# Mutating a minibinder against the molybdopterin synthase catalytic subunit

The target is the catalytic subunit of molybdopterin synthase from Myxococcia, an enzyme of molybdenum cofactor biosynthesis.

Target sequence, possibly a single domain of the protein: MSDILKLRHFAAAKELAGCETESVPWPQPAMVRDLKTVLAARGGRWEFLARCSRYARADEFLSDADLLHADDEVLVLPPASGGAALATLTMEPIQPGAAERLVELDGTGGIATFVGAVRKHSRGQAVVQLEYSAYAPLALQEMDAICAEAMQRFGLVDARAIHRLGTLQVGEIAVAIACAAPHRQAAFEACQYVIDQLKARAPIWKRETTSDGAVWVGSTP

Starting binder, 86 residues: NDDDDTSGPPGLTQDQFYDFLEWLIEAKVGESFEVIVVKSLEIAEKKKRGLELIAEQLLNFGLRAKVEVVRTPDGRYAVRITKLPV

Co-folded model of the target and the binder:
């Protein structure tokens, strides 16, 4: 029998795992960050969930550098909300109109949208590659919080935000926002609020490579 | 680099953000960490505001931090994080 680590999943982790408890191979002591890597390697929603969860042993919360030994039971504790109600992070291409299609239409008199696309030129040079990376758990929480703030502040019917991660080509959509309101003025104001706040708060980074070989690292659009 | 306005929110590079978060998870209550040191007070205050907004979300993870701008002996400005009890 190989050495094992026992996991106990809560909330969204239990739903995603399809079980409350499971065992993973743990043939030698390794850190919490190694467990995160093992879980993220499952792909799909595990990639985000593994990074956003807290980990605990008995009543003790763990840090990334803490060692886990065989026969430990580790609690996998995602954020209380589990999933973002209003925000999406995705590695998949964003289709035109994606955010608009998500918003509730009952009670809506106007929808304002913002789409940030990869531009063809930056600083006078052709863009060769654009990459987005994020600390996904906090980025998702921040985006969701921003959409919720906009709904309360501007009296919206609905607000949605989608941000793409990974490598993008020129013309691909990096971010899509839709704000639905009874009247158009609130929708426009809210849409501007959402993109401005996202740029100011979300831990999302972009990396542009231009035809002269220069690499520029900055905030989201 | 105190002139790097192109750093990600909250004005930290991705590496700095992960180092900050790892430090905060492992730190003891009352310990402090200077996330960044810059020449401009205006830039330091922007970074402080960004970090404060992120710190509100970190409460969902059981982490609490105070953020302040302090002047360094060499005349620059540090953005200092102090771990607080939850």
């Amino acid at each position: 029998m190989s050495d094992i680590l026992k996991l106990r999943h809560f909330a969204a982790a239990k739903e995603l795992a399809g079980c409350e408890t499971e065992s993973v191979p743990w043939p030698q002591p390794a850190m919490v960050r190694d467990l995160k890597t093992v879980l993220a390697a499952r792909g799909g929603r595990w990639e985000f969930l593994a990074r956003c969860s807290r980990y605990a042993r008995a009543d003790e919360f763990l840090s990334d550098a803490d060692l886990l030994h065989a026969d430990d039971e580790v609690l996998v504790l995602p954020p209380a909300s589990g999933g973002a109600a209003l925000a999406t992070l995705t590695m998949e291409p964003i289709q035109p109109g994606a955010a608009e299609r998500l918003v509730e239409l009952d009670g809506t008199g106007g929808i304002a949208t913002f789409v940030g696309a990869v531009r063809k030129h930056s600083r006078g040079q052709a863009v060769v590659q654009l990459e987005y990376s994020a600390y996904a758990p906090l980025a998702l929480q921040e985006m969701d919080a921003i959409c919720a703030e906009a709904m309360q502040r501007f009296g919206l019917v609905d607000a949605r935000a989608i941000h793409r991660l990974g490598t993008l080509q020129v013309g691909e959509i990096a971010v899509a926002i839709a704000c639905a309101a009874p009247h158009r003025q609130a929708a426009f104001e809210a849409c501007q609020y959402v993109i401005d706040q996202l740029k100011a708060r979300a831990p999302i980074w972009k990396r542009e490579t231009t035809s002269d070989g220069a690499v520029w690292v900055g905030s989201t659009p | 680099n105190d002139d790097d306005d192109t750093s990600g929110p909250p004005g930290l590079t991705q590496d700095q953000f992960y180092d900050f978060l790892e430090w905060l998870i492992e730190a003891k209550v009352g310990e402090s960490f200077e996330v960044i040191v810059v020449k401009s007070l205006e830039i330091a205050e922007k970074k402080k505001r960004g970090l404060e907004l992120i710190a509100e979300q970190l409460l969902n993870f059981g982490l609490r931090a105070k953020v302040e701008v302090v002047r360094t002996p060499d005349g620059r400005y540090a953005v200092r994080i102090t771990k607080l009890p939850v």

The target site spans roughly S133 to E142 and K199 to R207, plus V217 to S219. It combines hydrophobic side chains, including Y135, L138, P203 and W205, with polar and charged ones. The binder meets it with an N-terminal loop and its first two helices.

Every structure and binding outcome here is computed, and none is measured. Each variant adds one mutation to the running best, which is initially the starting design.

## I54M

Should I expect I54M to boost binding?

Prediction: No, expect a decline. Binder I54, in helix 2, only grazes target L138. With methionine, the complex cannot be modelled reliably, so the new contacts are unknown. The longer side chain may be hard to accommodate here. The starting design remains the running best.

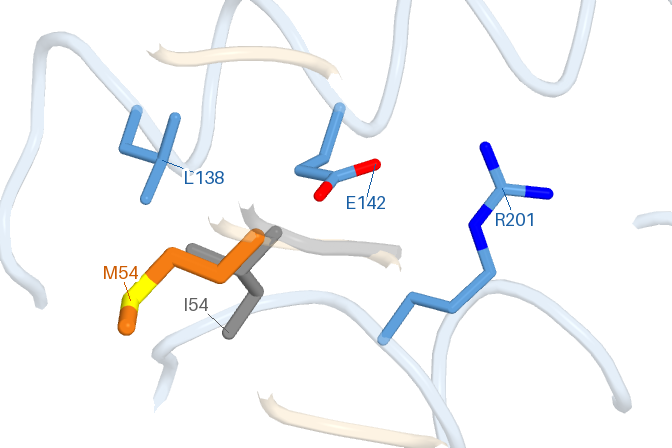
I54M overlaid on the earlier pose near target L138, E142 and R201, with the old side chain gray, the new one orange and target residues blue. Each close-up shows one of several predicted models, with close polar atoms joined by dashes; the text goes by what most predictions agree on, which may be fewer bonds.

## Q14R

Quick sanity check on Q14R: gain, loss, or wash?

Prediction: Loss. Binder Q14, in helix 1, hydrogen-bonds to target S133 and lies against W205. The arginine variant yields no trustworthy pose. Target R207 is nearby, so a long, positive side chain plausibly meets repulsion or crowding. The mutation is dropped.

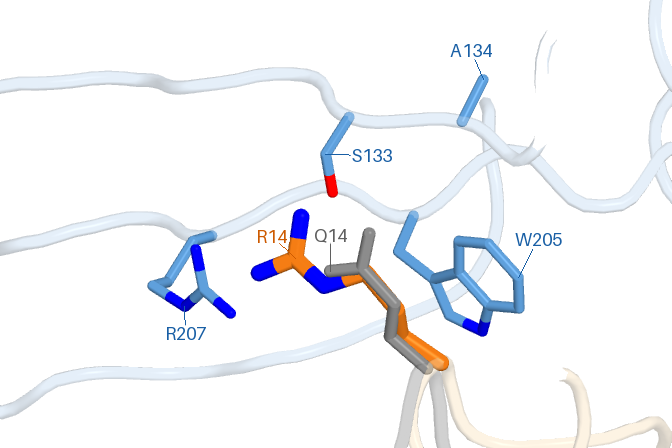
Q14R overlaid on the earlier pose, with target S133, A134, W205 and R207.

## G8S

What does G8S do to the interaction with the target?

Prediction: It loosens the interaction. Binder G8, in the N-terminal loop, brushes target W205, G218 and S219. Serine leaves the binder's placement uncertain. Glycine has no side chain and reaches unusual backbone angles, either of which may help the loop pass the target. G8 stays.

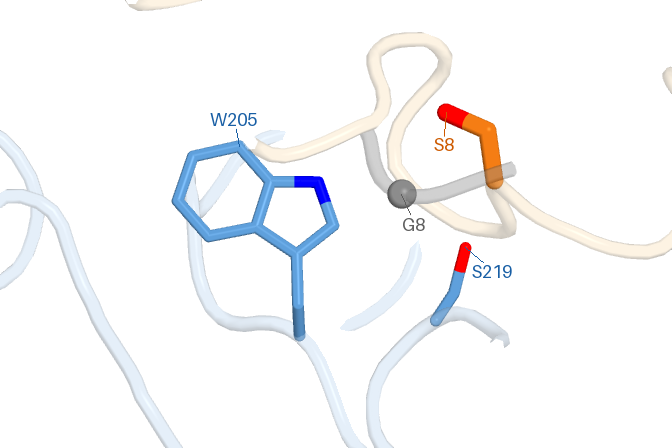
G8S overlaid on the earlier pose, with target W205 and S219.

## P10M

Does the P10M variant retain, exceed, or fall short of the binding of the running best?

Prediction: It exceeds it. Binder P10, in the loop, has no lasting target contact. M10 forms a backbone-to-backbone hydrogen bond with target A200 and rests against R201 and P203, and the pose shifts. Replacing proline frees a backbone NH and adds a flexible hydrophobic side chain, both of which may help anchor the loop. This variant becomes the running best.

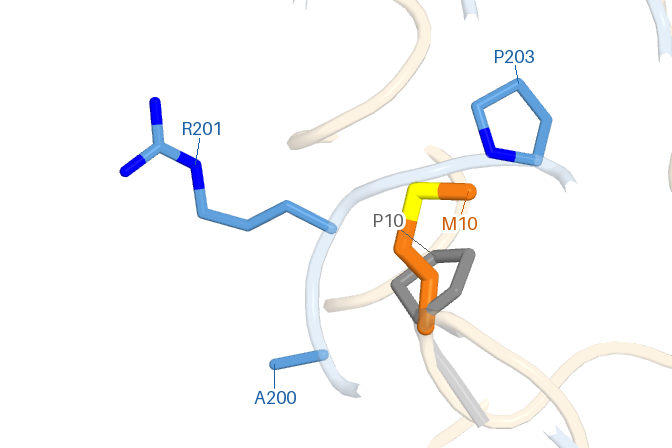
P10M with target A200, R201 and P203.

## Q14E

Should I expect Q14E to boost binding?

Prediction: Yes, a boost is likely. Binder E14 keeps glutamine's hydrogen bond to target S133 and its packing against W205. Elsewhere, binder E26 gains a hydrogen bond to target S63. Glutamate preserves the shape while adding negative charge, which probably suits the neighborhood of target R207 and fits the predicted loss with arginine. Q14E joins P10M in the running best.

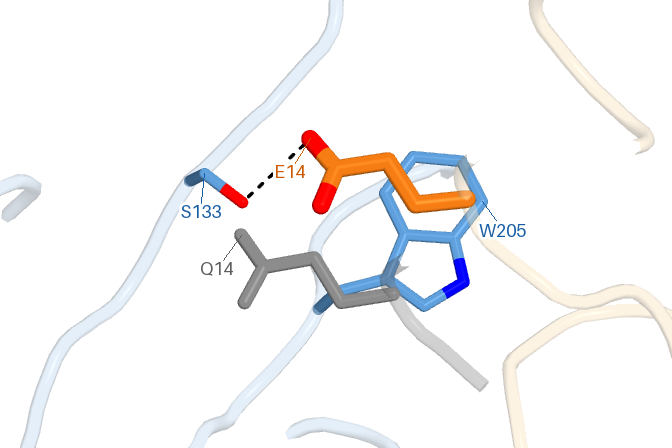
Q14E with target S133 and W205.

## I54T

Quick sanity check on I54T: gain, loss, or wash?

Prediction: Gain. Like isoleucine, binder T54 makes only glancing contact with target L138, so the contacts do not explain the change. Taken with I54M, the result suggests that this helix 2 position prefers a compact side chain. I54T is carried forward.

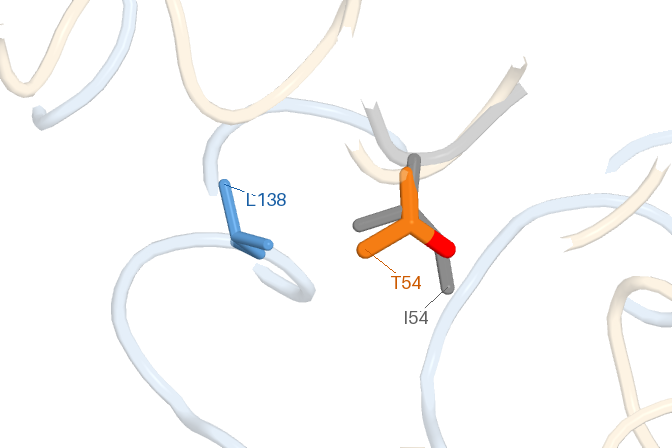
I54T beside target L138.

## F17L

What does F17L do to the interaction with the target?

Prediction: It loosens the interaction greatly. Binder F17, in helix 1, nestles among target Y135, L138, P203 and W205. With leucine, no dependable pose emerges. Leucine is hydrophobic too, but it is smaller and lacks the flat ring that probably fills this patch. F17 stays.

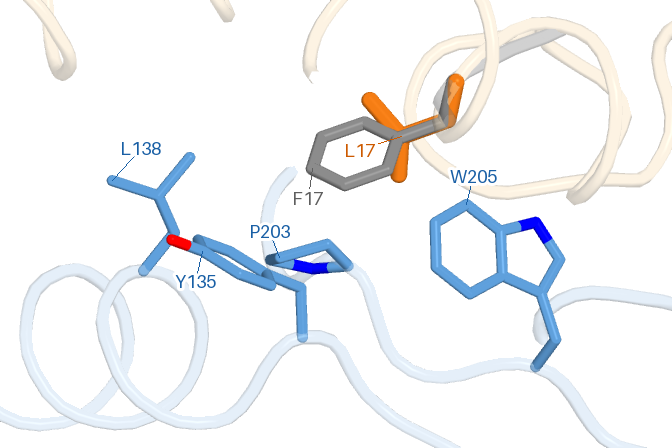
F17L overlaid on the earlier pose, with target Y135, L138, P203 and W205.

## F61W

Does the F61W variant retain, exceed, or fall short of the binding of the running best?

Prediction: It roughly retains it. Binder F61, in helix 2, covers target P137 and L138. Tryptophan does the same and adds a hydrogen bond to target Q141, but binder N60 loses its own hydrogen bond and packing with Q141. The exchange appears to cancel out, and the running best keeps F61.

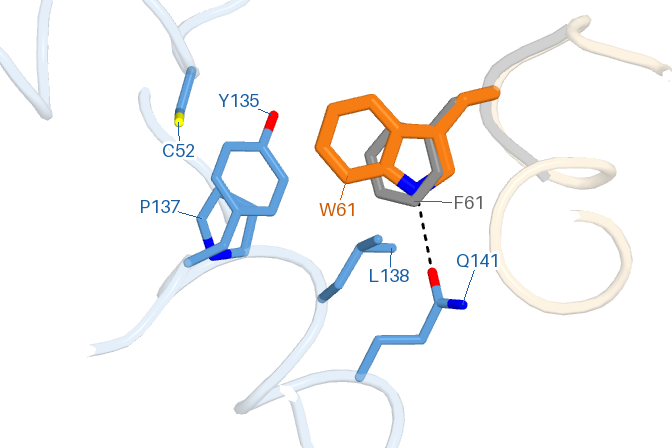
F61W, with the old binder overlaid on the new pose, near target Y135, P137, L138 and Q141.

## I25K

Should I expect I25K to boost binding?

Prediction: Yes, a boost is likely. Neither isoleucine nor lysine at this position in binder helix 1 touches the target consistently, so the contacts offer no explanation. An indirect effect on the binder's helix or surface charge is possible. I25K joins P10M, Q14E and I54T in the running best.

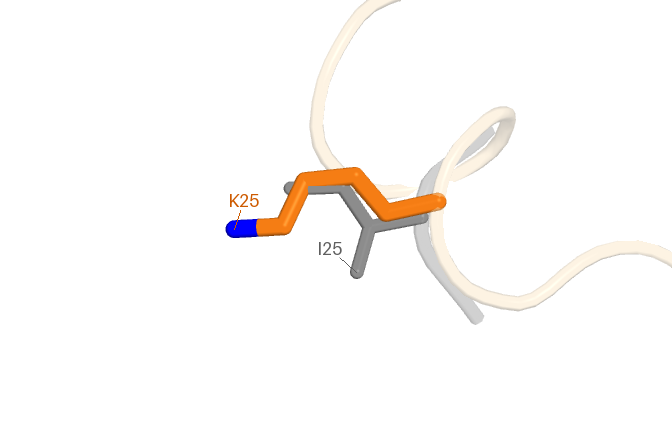
I25K, with no target residue close enough to be drawn.

## L12V

Quick sanity check on L12V: gain, loss, or wash?

Prediction: Loss. Binder L12, in the loop, hydrogen-bonds to target W205 through its backbone. Valine keeps that bond, but binder P9 loses its packing against target P203. The shorter, beta-branched side chain may change how the loop settles. L12 stays.

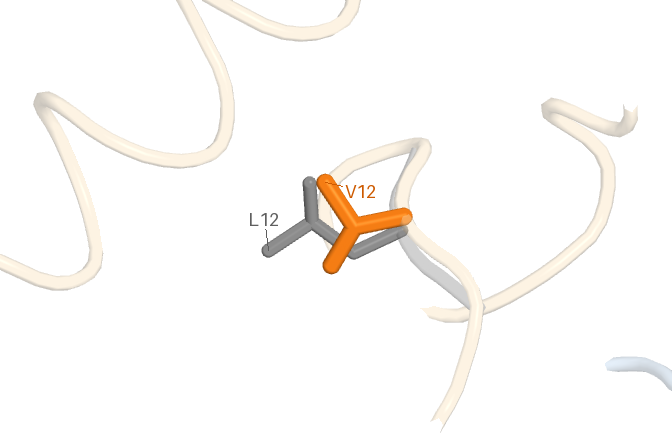
L12V, with the old binder overlaid on the new pose and no target residue close enough to be drawn.

## D19E

What does D19E do to the interaction with the target?

Prediction: Nothing notable; the interaction holds. Binder position 19, in helix 1, has no persistent target contact with either residue. Lengthening the side chain while keeping its charge seems to matter little there. The running best is unchanged.

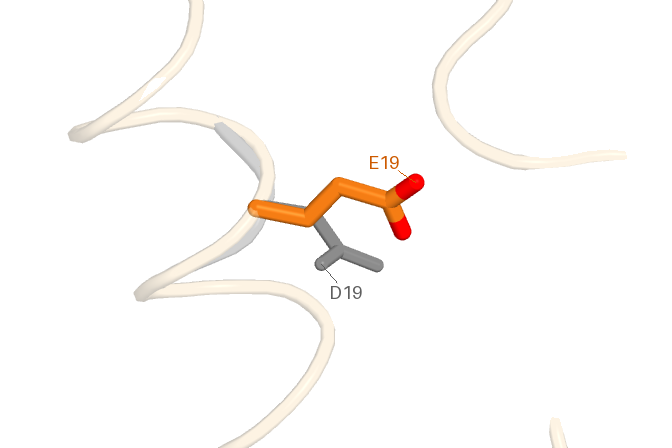
D19E, with the old binder overlaid on the new pose and no target residue near enough to show.

## L21I

Does the L21I variant retain, exceed, or fall short of the binding of the running best?

Prediction: It falls short. Binder L21, in helix 1, leans on target Y135, and so does isoleucine. Binder Y18 even regains a hydrogen bond to the target A134 backbone that the starting design had. These contacts do not account for the decline, though isoleucine's earlier branch point may fit the ring or the helix less well. L21 stays.

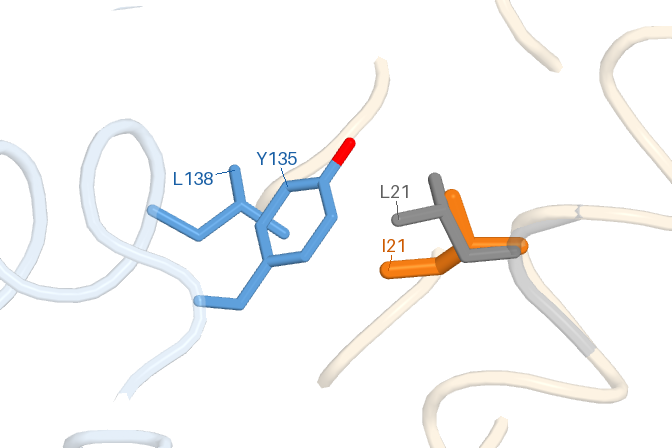
L21I, with the old binder overlaid on the new pose, beside target Y135 and L138.

## Y18W

Should I expect Y18W to boost binding?

Prediction: No, expect little change. Tyrosine and tryptophan at this position in binder helix 1 both lie against target Y135, suggesting that either ring serves. Binder L53 loses its contact with target R201 at little apparent cost. The running best keeps Y18.

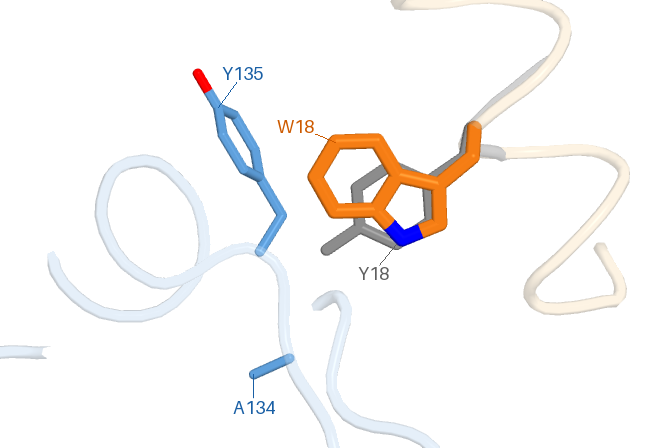
Y18W, with the old binder overlaid on the new pose, beside target A134 and Y135.

## D5E

Quick sanity check on D5E: gain, loss, or wash?

Prediction: Loss. Binder D5, in the loop, just skims target V217. Glutamate reaches target R123 and W216, packing against both and forming a salt bridge with R123. However, the pose shifts and binder L53 leaves target R201. The new contacts may come at the expense of the overall fit. The mutation is dropped.

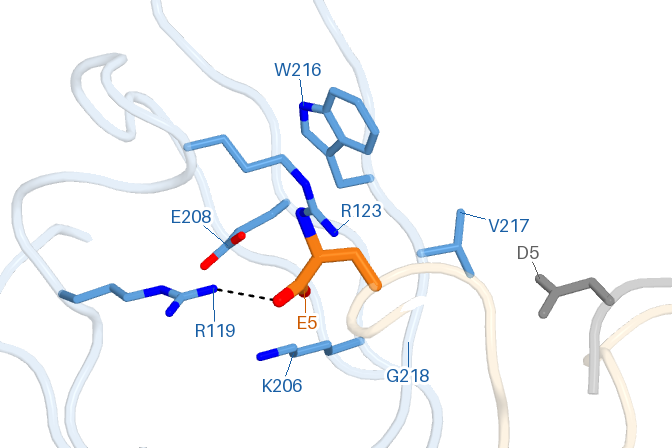
D5E, with the old binder overlaid on the new pose, among target residues including R123, W216 and V217.

## L58G

What does L58G do to the interaction with the target?

Prediction: It loosens the interaction sharply. Binder L58, in helix 2, sits against target L138, whereas glycine holds no stable contact. The pose shifts, binder Q57 loses its hydrogen bonds to target Q141 and the R201 backbone, and binder N60 loses its bond to Q141. Glycine removes a hydrophobic side chain and tends to destabilize helices, which together could unseat these neighbors. L58 stays.

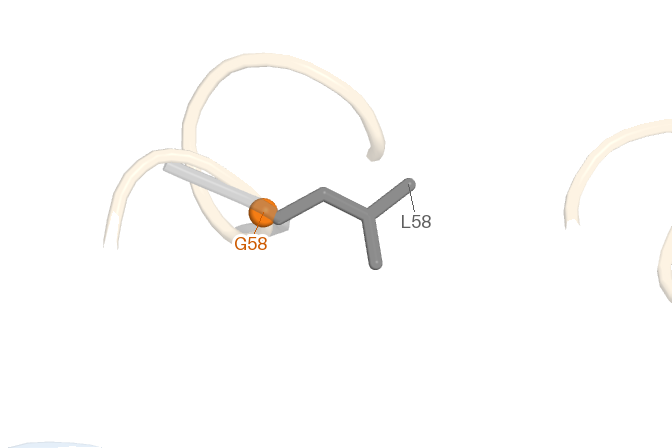
L58G, with the old binder overlaid on the new pose and no target residue close enough to be drawn.

## D5Q

Does the D5Q variant retain, exceed, or fall short of the binding of the running best?

Prediction: It falls short. Binder D5 touches target V217 lightly, while Q5 has no regular target contact. The pose shifts, and binder P9 gains packing against target I204. Glutamate and glutamine both lower predicted binding, so aspartate's shorter length may matter more than charge alone. D5 stays.

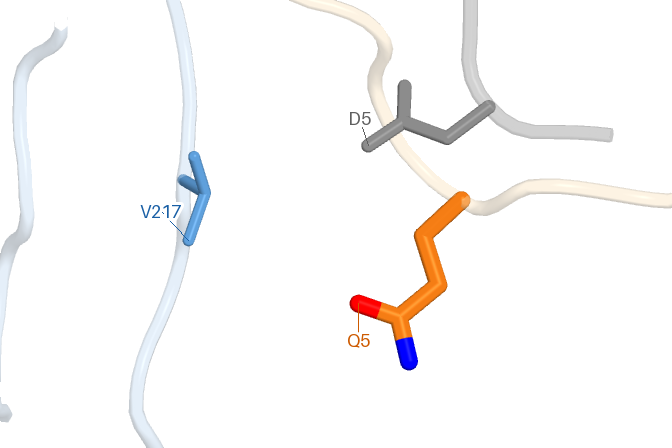
D5Q with target V217.

## L21A

Should I expect L21A to boost binding?

Prediction: No, expect a steep decline. Like leucine, binder A21 touches target Y135. Binder Y18 gains a hydrogen bond to the target A134 backbone and binder E22 gains one to Y135, while binder L53 loses contact with target R201. Alanine probably covers too little of the Y135 ring for the added bonds to compensate. With L21I, this suggests that both leucine's size and its shape matter. L21 stays.

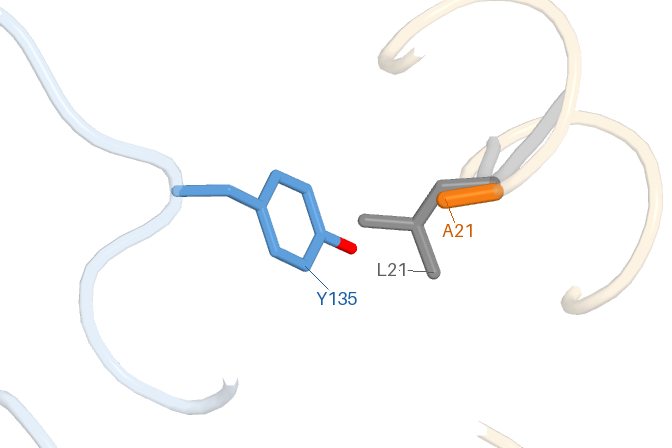
L21A, with the old binder overlaid on the new pose, beside target Y135.

## The overall best design

The best design carries P10M, Q14E, I25K and I54T. Its predicted binding is far better than the starting design's, and its interface is modelled with confidence.

Final sequence: NDDDDTSGPMGLTEDQFYDFLEWLKEAKVGESFEVIVVKSLEIAEKKKRGLELTAEQLLNFGLRAKVEVVRTPDGRYAVRITKLPV

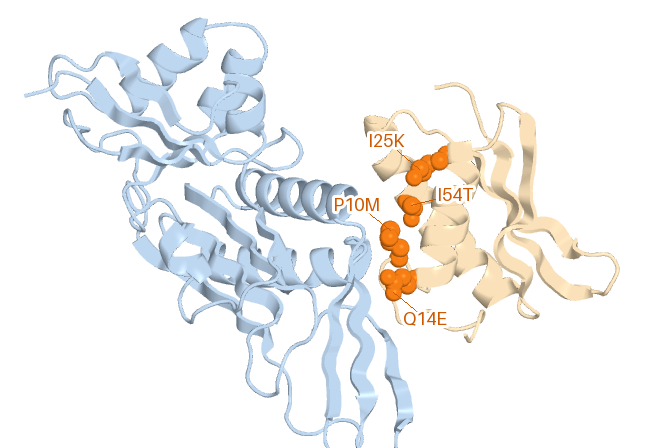
The final complex, with the target pale blue, the binder pale orange and the side chains that differ from the start as orange spheres.

## What this target wants from a binder

The predictions favor a hydrophobic center, with binder F17 among target Y135, L138, P203 and W205, binder L21 against Y135, and binder L58 against L138. Around it, binder positions 18 and 61 accept tryptophan as well as their original rings.

At the polar edge, they favor glutamate at binder position 14, which in the final model hydrogen-bonds to target S133, lies against W205 and forms a salt bridge with R207. Binder Q57 and N60 hydrogen-bond to target Q141, though neither was mutated. In the binder's loop, the predictions favor M10 against target R201 and P203, with D5, G8 and L12 left in place. They also favor a compact threonine at binder position 54 and lysine at 25, for reasons the contacts do not reveal.

The predictions argue most strongly against shrinking binder F17, L21 or L58. They also disfavor arginine at binder position 14, methionine at 54, serine at 8, beta-branched replacements at 12 or 21, and longer side chains at 5. An added hydrogen bond or salt bridge does not by itself mean better predicted binding, particularly when existing packing is lost.